# Mutations in a minibinder designed against a *Streptomyces bohaiensis* cupin domain-containing protein

Target, a cupin domain-containing protein from *Streptomyces bohaiensis*: MPTHQIPLTGRTVTTDHTPSGLARTITSEAMGVSVTFLRSAEESSDGSVETEVFLRAGGHGPPLHVHTGFEETFTTLEGPLSFDVGDRKGLLLPVGESLNVPPGLAHRYYNSGDQPAVFRFVARPGLAYERSLRASFGREAEGRSTRMGLPRNPLEAALVIEASDSLVVGVPLGLQRRLVGAAAGLARRLGMQRRLDPHLAPRHDLP

Starting binder: MDDYDDYNFEYQIEYIVQLIMFLILIIFILFNGNNPDSLEDIVKLYFKLEKIFNKMMKIIEEIEKKRKKKK

This is the structural model for those sequences.
């Protein structure tokens, strides 16, 4: 997938890895998405994470979801990028325009056009976003995810859902967090965090 | 957008099935947590639930493949 280095705040990248050795570009074949970390969490002084995202024609992000602990900003750089956000459906975000999504606001993004889309994305704070993408894309690449993008193992899925702070609409948020948190706790006791750790912090081989 | 709406619906089903399985595990732990052998039983229950979950996800995948072939 092509990498686009279009400065939004003057940021560009010239390396393939972050200082700790994490890949800057990760890809999900299922979603048709390639994410390049322009500023990873380890490089951030304010806790934000900035990415540039390539989205193939017909590609999409996660399903309709809610975050409770961070906000997002999308800025369209190329091609058609559409959102369902709050009660607005099919909102086309024109090239050069930005959309802010505060915590608690349900949203999803997709490219229903026949051209690729490219957008700049910032999560504030961004650690949950970065960890969730790295874990979920990594397990997908290992063949360990369902068609819907969650790990095939439900307890491992609880770890990913907890890390992503991505909850569904229609179930009380507190109930979701309690059930997912308890299942994630069990998953950690069973040692399942080790399945995700290589994608989150590849510690061996670091300087 | 019918395909993407179907994807969103299928994800919600997968997610809710996982929540129900988590609830079952939590209830089992609450009613059996005083038993010294309860960890072994919890692990056995989890593996049974995992097998059921994986079978359900395969059925959903097959249904979706058939719907796409209707074109």
């Amino acid at each position: 997938m092509p990498t686009h280095q279009i400065p939004l705040t003057g940021r560009t990248v010239t390396t393939d890895h972050t200082p700790s050795g994490l890949a800057r570009t990760i890809t999900s074949e299922a979603m048709g998405v390639s994410v390049t970390f322009l500023r990873s969490a380890e490089e951030s002084s304010d806790g934000s994470v900035e990415t540039e995202v390539f989205l193939r024609a017909g590609g999409h992000g996660p399903p309709l979801h809610v975050h409770t602990g961070f906000e997002e900003t999308f800025t369209t750089l190329e091609g058609p990028l559409s959102f369902d956000v709050g009660d607005r459906k099919g909102l086309l975000l024109p090239v050069g325009e930005s959309l802010n999504v505060p915590p608690g606001l349900a949203h999803r993004y997709y490219n229903s056009g026949d051209q690729p889309a490219v957008f700049r994305f910032v999560a504030r704070p961004g650690l949950a976003y970065e960890r969730s993408l790295r874990a979920s894309f990594g397990r997908e690449a290992e063949g360990r995810s369902t068609r819907m993008g969650l790990p095939r193992n439900p307890l491992e899925a609880a770890l990913v859902i907890e890390a992503s702070d991505s909850l569904v609409v229609g179930v009380p948020l507190g109930l979701q967090r309690r059930l997912v948190g308890a299942a994630a706790g069990l998953a950690r006791r069973l040692g399942m965090q080790r399945r995700l750790d290589p994608h989150l912090a590849p510690r061996h081989d670091l300087p | 957008m019918d395909d993407y709406d179907d994807y969103n619906f299928e994800y919600q089903i997968e997610y809710i099935v996982q929540l129900i399985m988590f609830l079952i595990l939590i209830i089992f732990i609450l009613f059996n947590g005083n038993n010294p052998d309860s960890l072994e039983d919890i692990v056995k229950l989890y593996f049974k639930l995992e097998k059921i979950f994986n079978k359900m996800m395969k059925i959903i995948e097959e249904i979706e493949k058939k719907r796409k072939k209707k074109k």

All structures and outcomes described here were computational predictions, not laboratory measurements.

## Variant 1

With p.Glu61Ala introduced, the binder's predicted affinity for the target held about steady. Glu61, in the binder's second helix, had rested against target Arg147 without forming a salt bridge, and alanine preserved the contact, suggesting that the carboxylate contributed little. Elsewhere, binder Tyr4 traded a hydrogen bond to target Pro62 for one to Arg108. The starting design remained the reference.

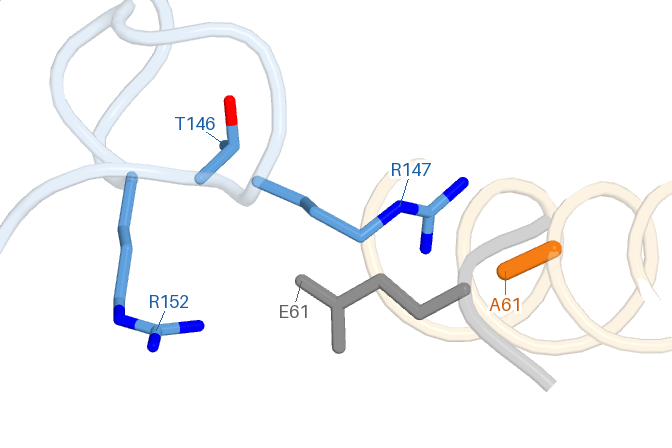
Mutation p.Glu61Ala near target Thr146, Arg147 and Arg152, with the old side chain in gray, the new one in orange and target residues in blue. Each close-up shows one of several predicted models, with close polar atoms joined by dashes; only those that persist from model to model count as bonds in the text.

## Variant 2

Under p.Glu61Lys, modelled binding was worse, and the binder could not be placed reliably on the target. Since alanine had been tolerated, losing the acid was an unlikely cause. More plausibly, lysine was repelled by target Arg147, which already lay near the binder's positively charged Lys68. The mutation was discarded.

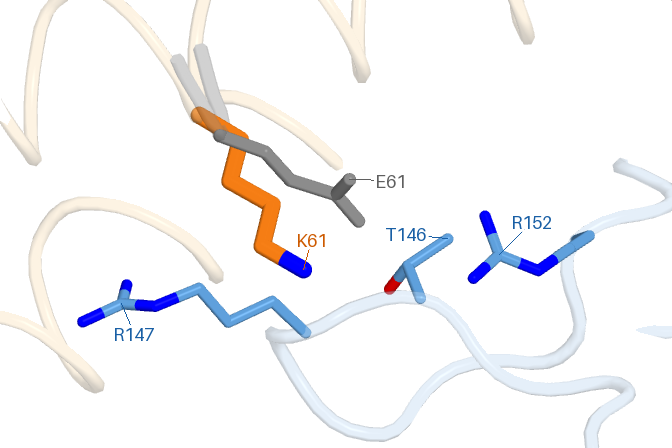
Mutation p.Glu61Lys, overlaid on the reference pose, near target Thr146, Arg147 and Arg152.

## Variant 3

On this prediction, p.Tyr4Phe made binding stronger. Tyr4, early in the binder's first helix, had packed against target His60, Arg108 and Tyr110 and hydrogen-bonded to the Pro62 backbone. Phenylalanine lost that bond, retained His60 and Tyr110, and reached Gly58, Asn111 and Ser112, while its backbone bonded to Arg108.

A similar exchange of hydrogen bonds had brought no benefit in variant 1, so the gain probably came from the ring settling more broadly against the target without its hydroxyl. This variant became the reference.

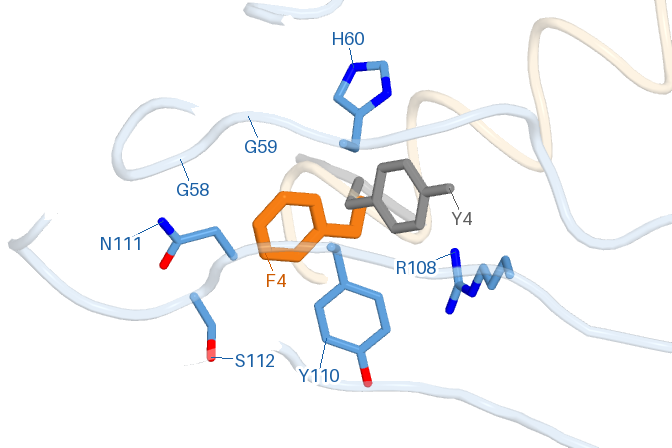
Mutation p.Tyr4Phe with target Gly58, His60, Arg108, Tyr110, Asn111 and Ser112.

## Variant 4

With p.Tyr11Lys, the binder's computed hold on the target loosened sharply, and no dependable binding pose emerged. In the reference, this first-helix tyrosine lay against target Pro63, Met148, Leu150 and Val168. Replacing a broad aromatic ring with a flexible, charged chain presumably left that hydrophobic patch poorly covered. Tyr11 was kept.

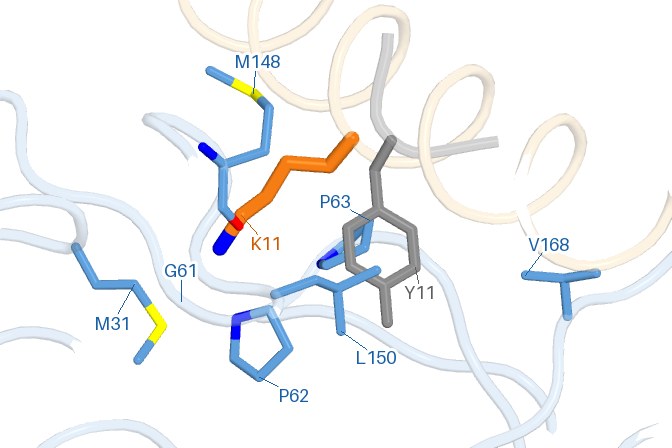
Mutation p.Tyr11Lys with target Pro63, Met148, Leu150 and Val168.

## Variant 5

What p.Val43Ile produced was essentially unaltered predicted binding. Val43, in the binder's second helix, had made no consistent contact with the target, whereas the longer isoleucine reached target Leu190. Binder Tyr7 meanwhile lost its contact with target Pro62. The added hydrophobic contact apparently offered little net benefit, and the reference was unchanged.

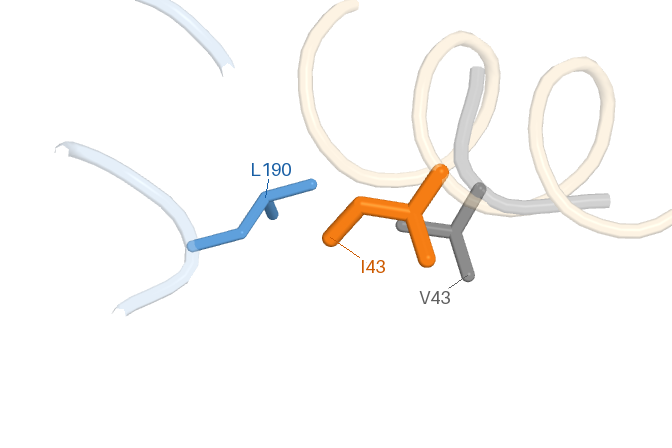
Mutation p.Val43Ile beside target Leu190.

## Variant 6

With p.Asn8Tyr introduced, predicted affinity fell. Asn8, in the binder's first helix, had touched target Pro63 and hydrogen-bonded to the Leu64 backbone. Tyrosine packed against both residues but lacked the bond, and a new one between binder Gln12 and the target's Val169 backbone did not compensate. A compact amide therefore seemed better suited than a bulky ring to this loop, and Asn8 was retained.

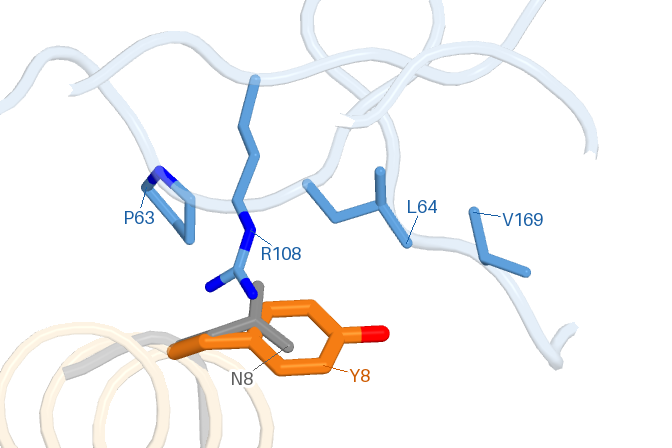
Mutation p.Asn8Tyr with target Pro63, Leu64, Arg108 and Val169.

## Variant 7

Under p.Tyr46Ser, modelled binding was much better. Tyr46, in the binder's second helix, had hydrogen-bonded to target Asn153 and leaned on Pro154 and Leu155. Serine gave up Pro154 but kept Leu155, and engaged Asn153 through both its side chain and its backbone.

The effects extended to the binder's first helix, where Gln18 gained a hydrogen bond to the target's Arg152 backbone and a contact with Ala157, and Asn8 packed against target Leu64. Binder Phe53 and Glu61 lost contact with target Pro154 and Arg147, respectively. The smaller side chain may have let both helices seat more closely around target residues 152–157. This variant, which also carried p.Tyr4Phe, became the reference.

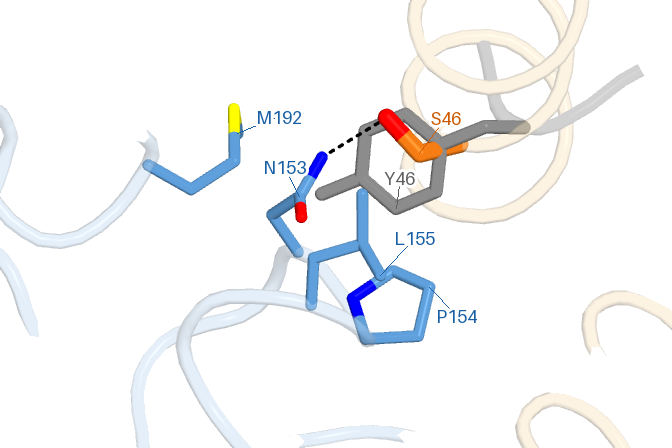
Mutation p.Tyr46Ser with target Asn153, Pro154, Leu155 and Met192.

## Variant 8

On this prediction, p.Phe22Met left binding about the same. Phe22, in the binder's first helix, had occupied a hydrophobic site formed by target Pro154, Ala157, Ala158, Ile161, Val180 and Ala183. Methionine lost Pro154 and Ile161, added Leu179 and kept the rest. The site appeared to accept either large nonpolar side chain, and the mutation was not carried forward.

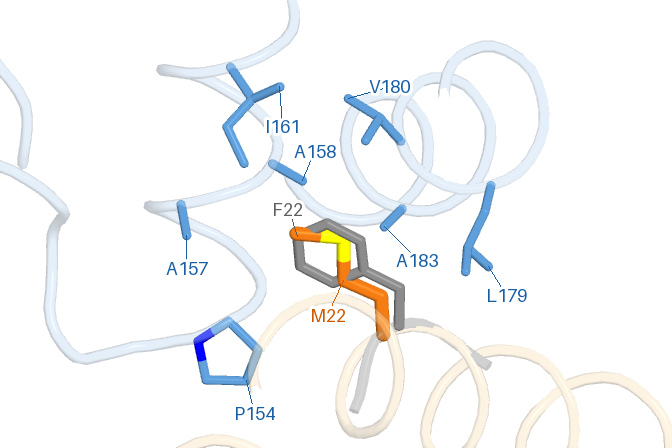
Mutation p.Phe22Met among target Pro154, Ala157, Ala158, Ile161, Leu179, Val180 and Ala183.

## Variant 9

With p.Tyr11Lys, now in the Ser46 background, the binder's computed hold on the target loosened. Unlike variant 4, this one yielded an interpretable pose. Lysine still touched target Pro63 and Met148 and hydrogen-bonded to the Met148 backbone, but no longer covered Leu150 or Val168. Binder Gln18 also lost its bond to target Arg152.

New polar interactions, including a salt bridge between binder Glu50 and target Arg144, evidently could not replace the ring's hydrophobic packing. Tyr11 was again kept.

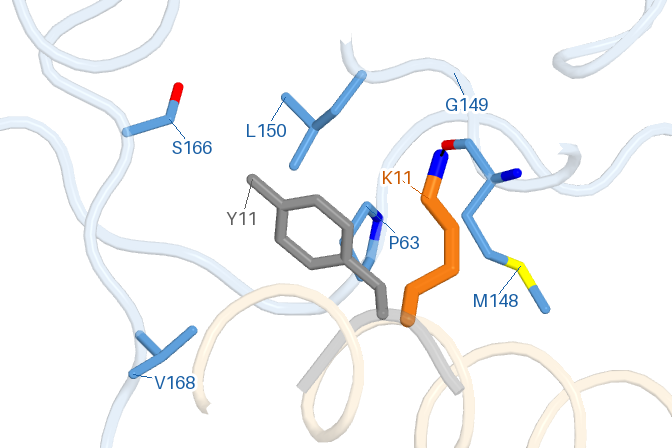
Mutation p.Tyr11Lys with target Pro63, Met148, Leu150, Ser166 and Val168.

## Variant 10

What p.Lys58Asp produced was no appreciable change in predicted binding. Neither residue at this second-helix position contacted the target consistently, which probably explained why charge reversal was tolerated. Binder Asn54 lost its hydrogen bond to target Arg152 without evident cost. The reference stood.

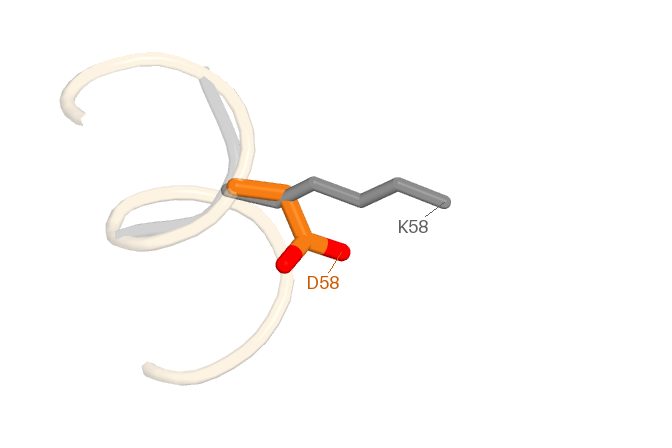
Mutation p.Lys58Asp, with no target residue near enough to be drawn.

## Variant 11

With p.Leu23Phe introduced, predicted affinity stayed roughly level. Both side chains at this first-helix position packed against target Leu179, so the larger ring found no additional partner. The bond between binder Asn54 and target Arg152 again disappeared with little effect. Leu23 was retained.

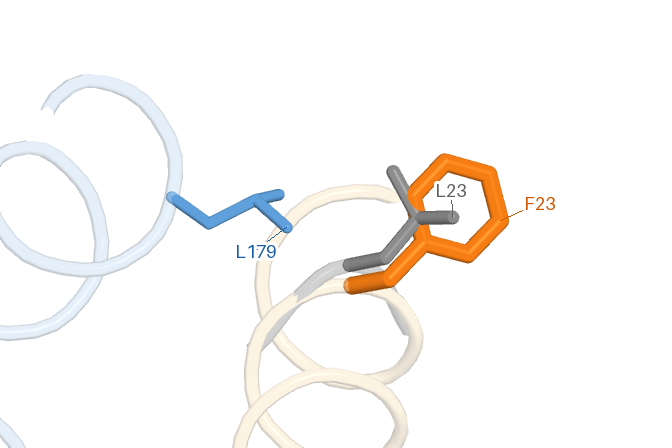
Mutation p.Leu23Phe beside target Leu179.

## Variant 12

Under p.Leu39Lys, modelled binding was largely unaffected. Leu39, in the binder's second helix, had touched target Leu190, and lysine did likewise. Its aliphatic stem could plausibly supply this modest contact while leaving the charge in solvent. The mutation was not adopted.

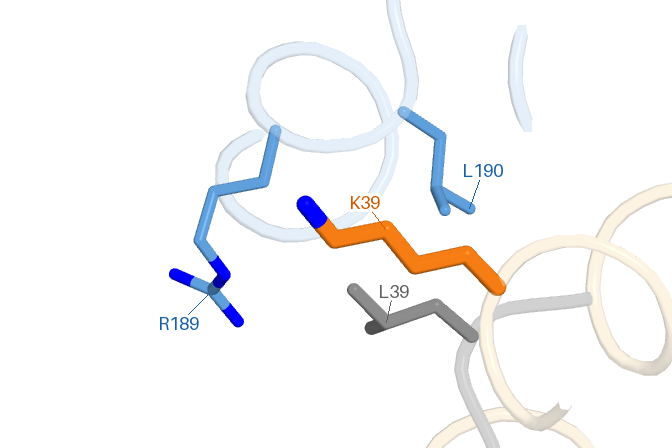
Mutation p.Leu39Lys near target Arg189 and Leu190.

## Variant 13

On this prediction, p.Ile29Phe made little difference to binding. Ile29, late in the binder's first helix, had no persistent target partner. Phenylalanine reached target Leu186 and Arg189, while binder Asn8 stopped packing against target Leu64. As in variant 5, extra contact with this end of the target helix brought no net gain, and the reference was kept.

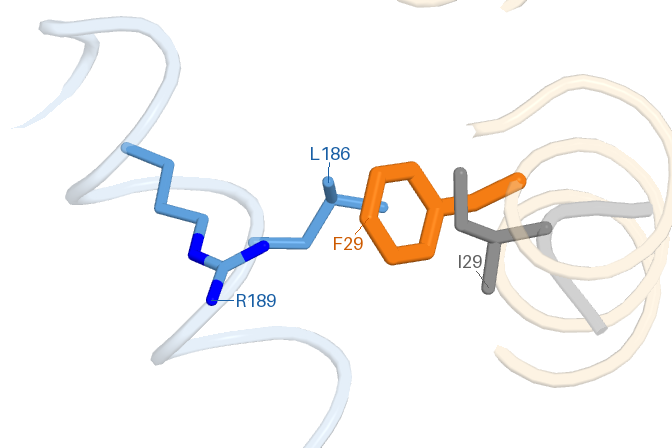
Mutation p.Ile29Phe beside target Leu186 and Arg189.

## Variant 14

With p.Tyr15His, the binder's computed hold on the target loosened markedly. Tyr15, in the binder's first helix, had packed against target Ile161, Val168 and Gln176 and hydrogen-bonded to Gln176. Histidine preserved the bond and the Ile161 and Val168 contacts but no longer packed against Gln176, which binder Leu19 now touched. Binder Phe4, Asn8 and Gln18 also lost interactions, including the Gln18 bond to target Arg152.

The local changes alone hardly explained so large a decline, although the smaller, more polar ring may have filled the site poorly and shifted the helix. The mutation was discarded.

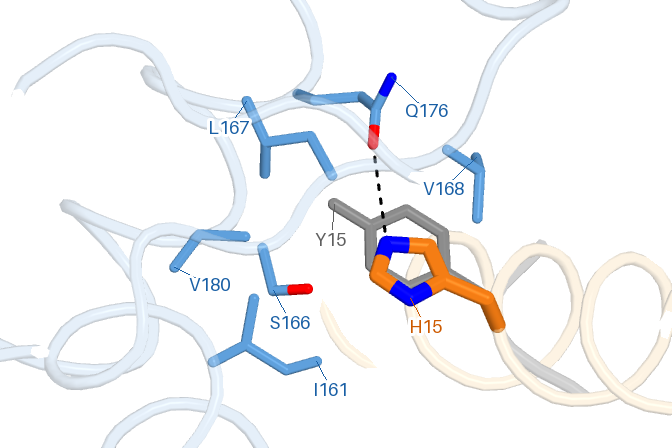
Mutation p.Tyr15His with target Ile161, Val168, Gln176 and Val180.

## Variant 15

What p.Phe47Glu produced was predicted binding close to that of the reference. Phe47, in the binder's second helix, had only grazed target Asn153 and Arg195. Glutamate formed a salt bridge with Arg195, and binder Glu50 formed another with target Arg144, but the backbone of binder Ser46 lost its bond to Asn153. These changes may have offset one another, and the mutation was not retained.

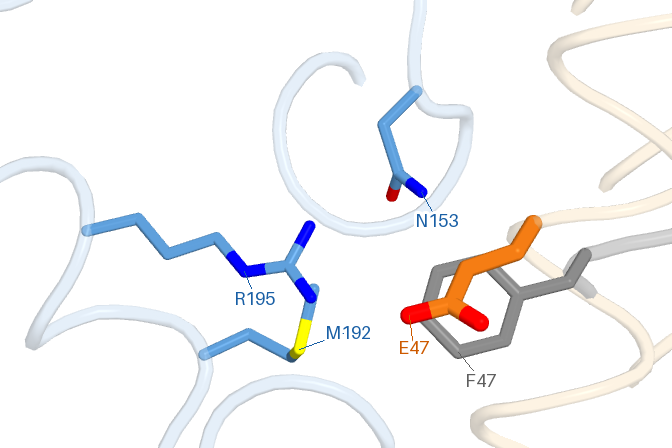
Mutation p.Phe47Glu with target Asn153, Met192 and Arg195.

## Final design and interface preferences

The best design overall was variant 7, which combined p.Tyr4Phe and p.Tyr46Ser. It had a confidently modelled interface and was predicted to bind far better than the starting design.

Final binder: MDDFDDYNFEYQIEYIVQLIMFLILIIFILFNGNNPDSLEDIVKLSFKLEKIFNKMMKIIEEIEKKRKKKK

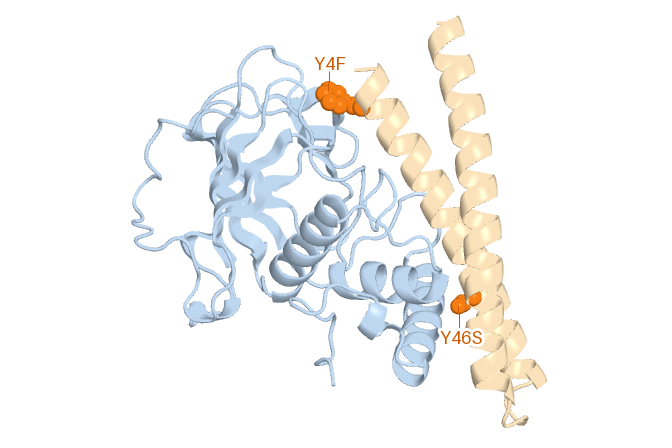
The final complex, with the target in pale blue, the binder in pale orange and side chains differing from the starting design as orange spheres.

Along the binder's first helix, the predictions favored phenylalanine at position 4 against target His60 and Tyr110, asparagine at 8 for the target's Leu64 backbone, and tyrosines at 11 and 15 over the hydrophobic surface around target Val168. Position 22 accepted either phenylalanine or methionine. Salt bridges from binder Asp5 and Glu10 to target Arg108 and Arg147 persisted, although neither was tested by mutation. In the second helix, a small hydrogen-bonding serine at 46 was strongly favored beside target Asn153.

Added bulk at binder positions 23, 29 and 43, and the charge changes at 39, 47 and 58, offered no predicted advantage. The predictions argued against lysine at 61 near target Arg147, a bulky ring at 8, and charged or smaller, more polar replacements for the tyrosines at 11 and 15.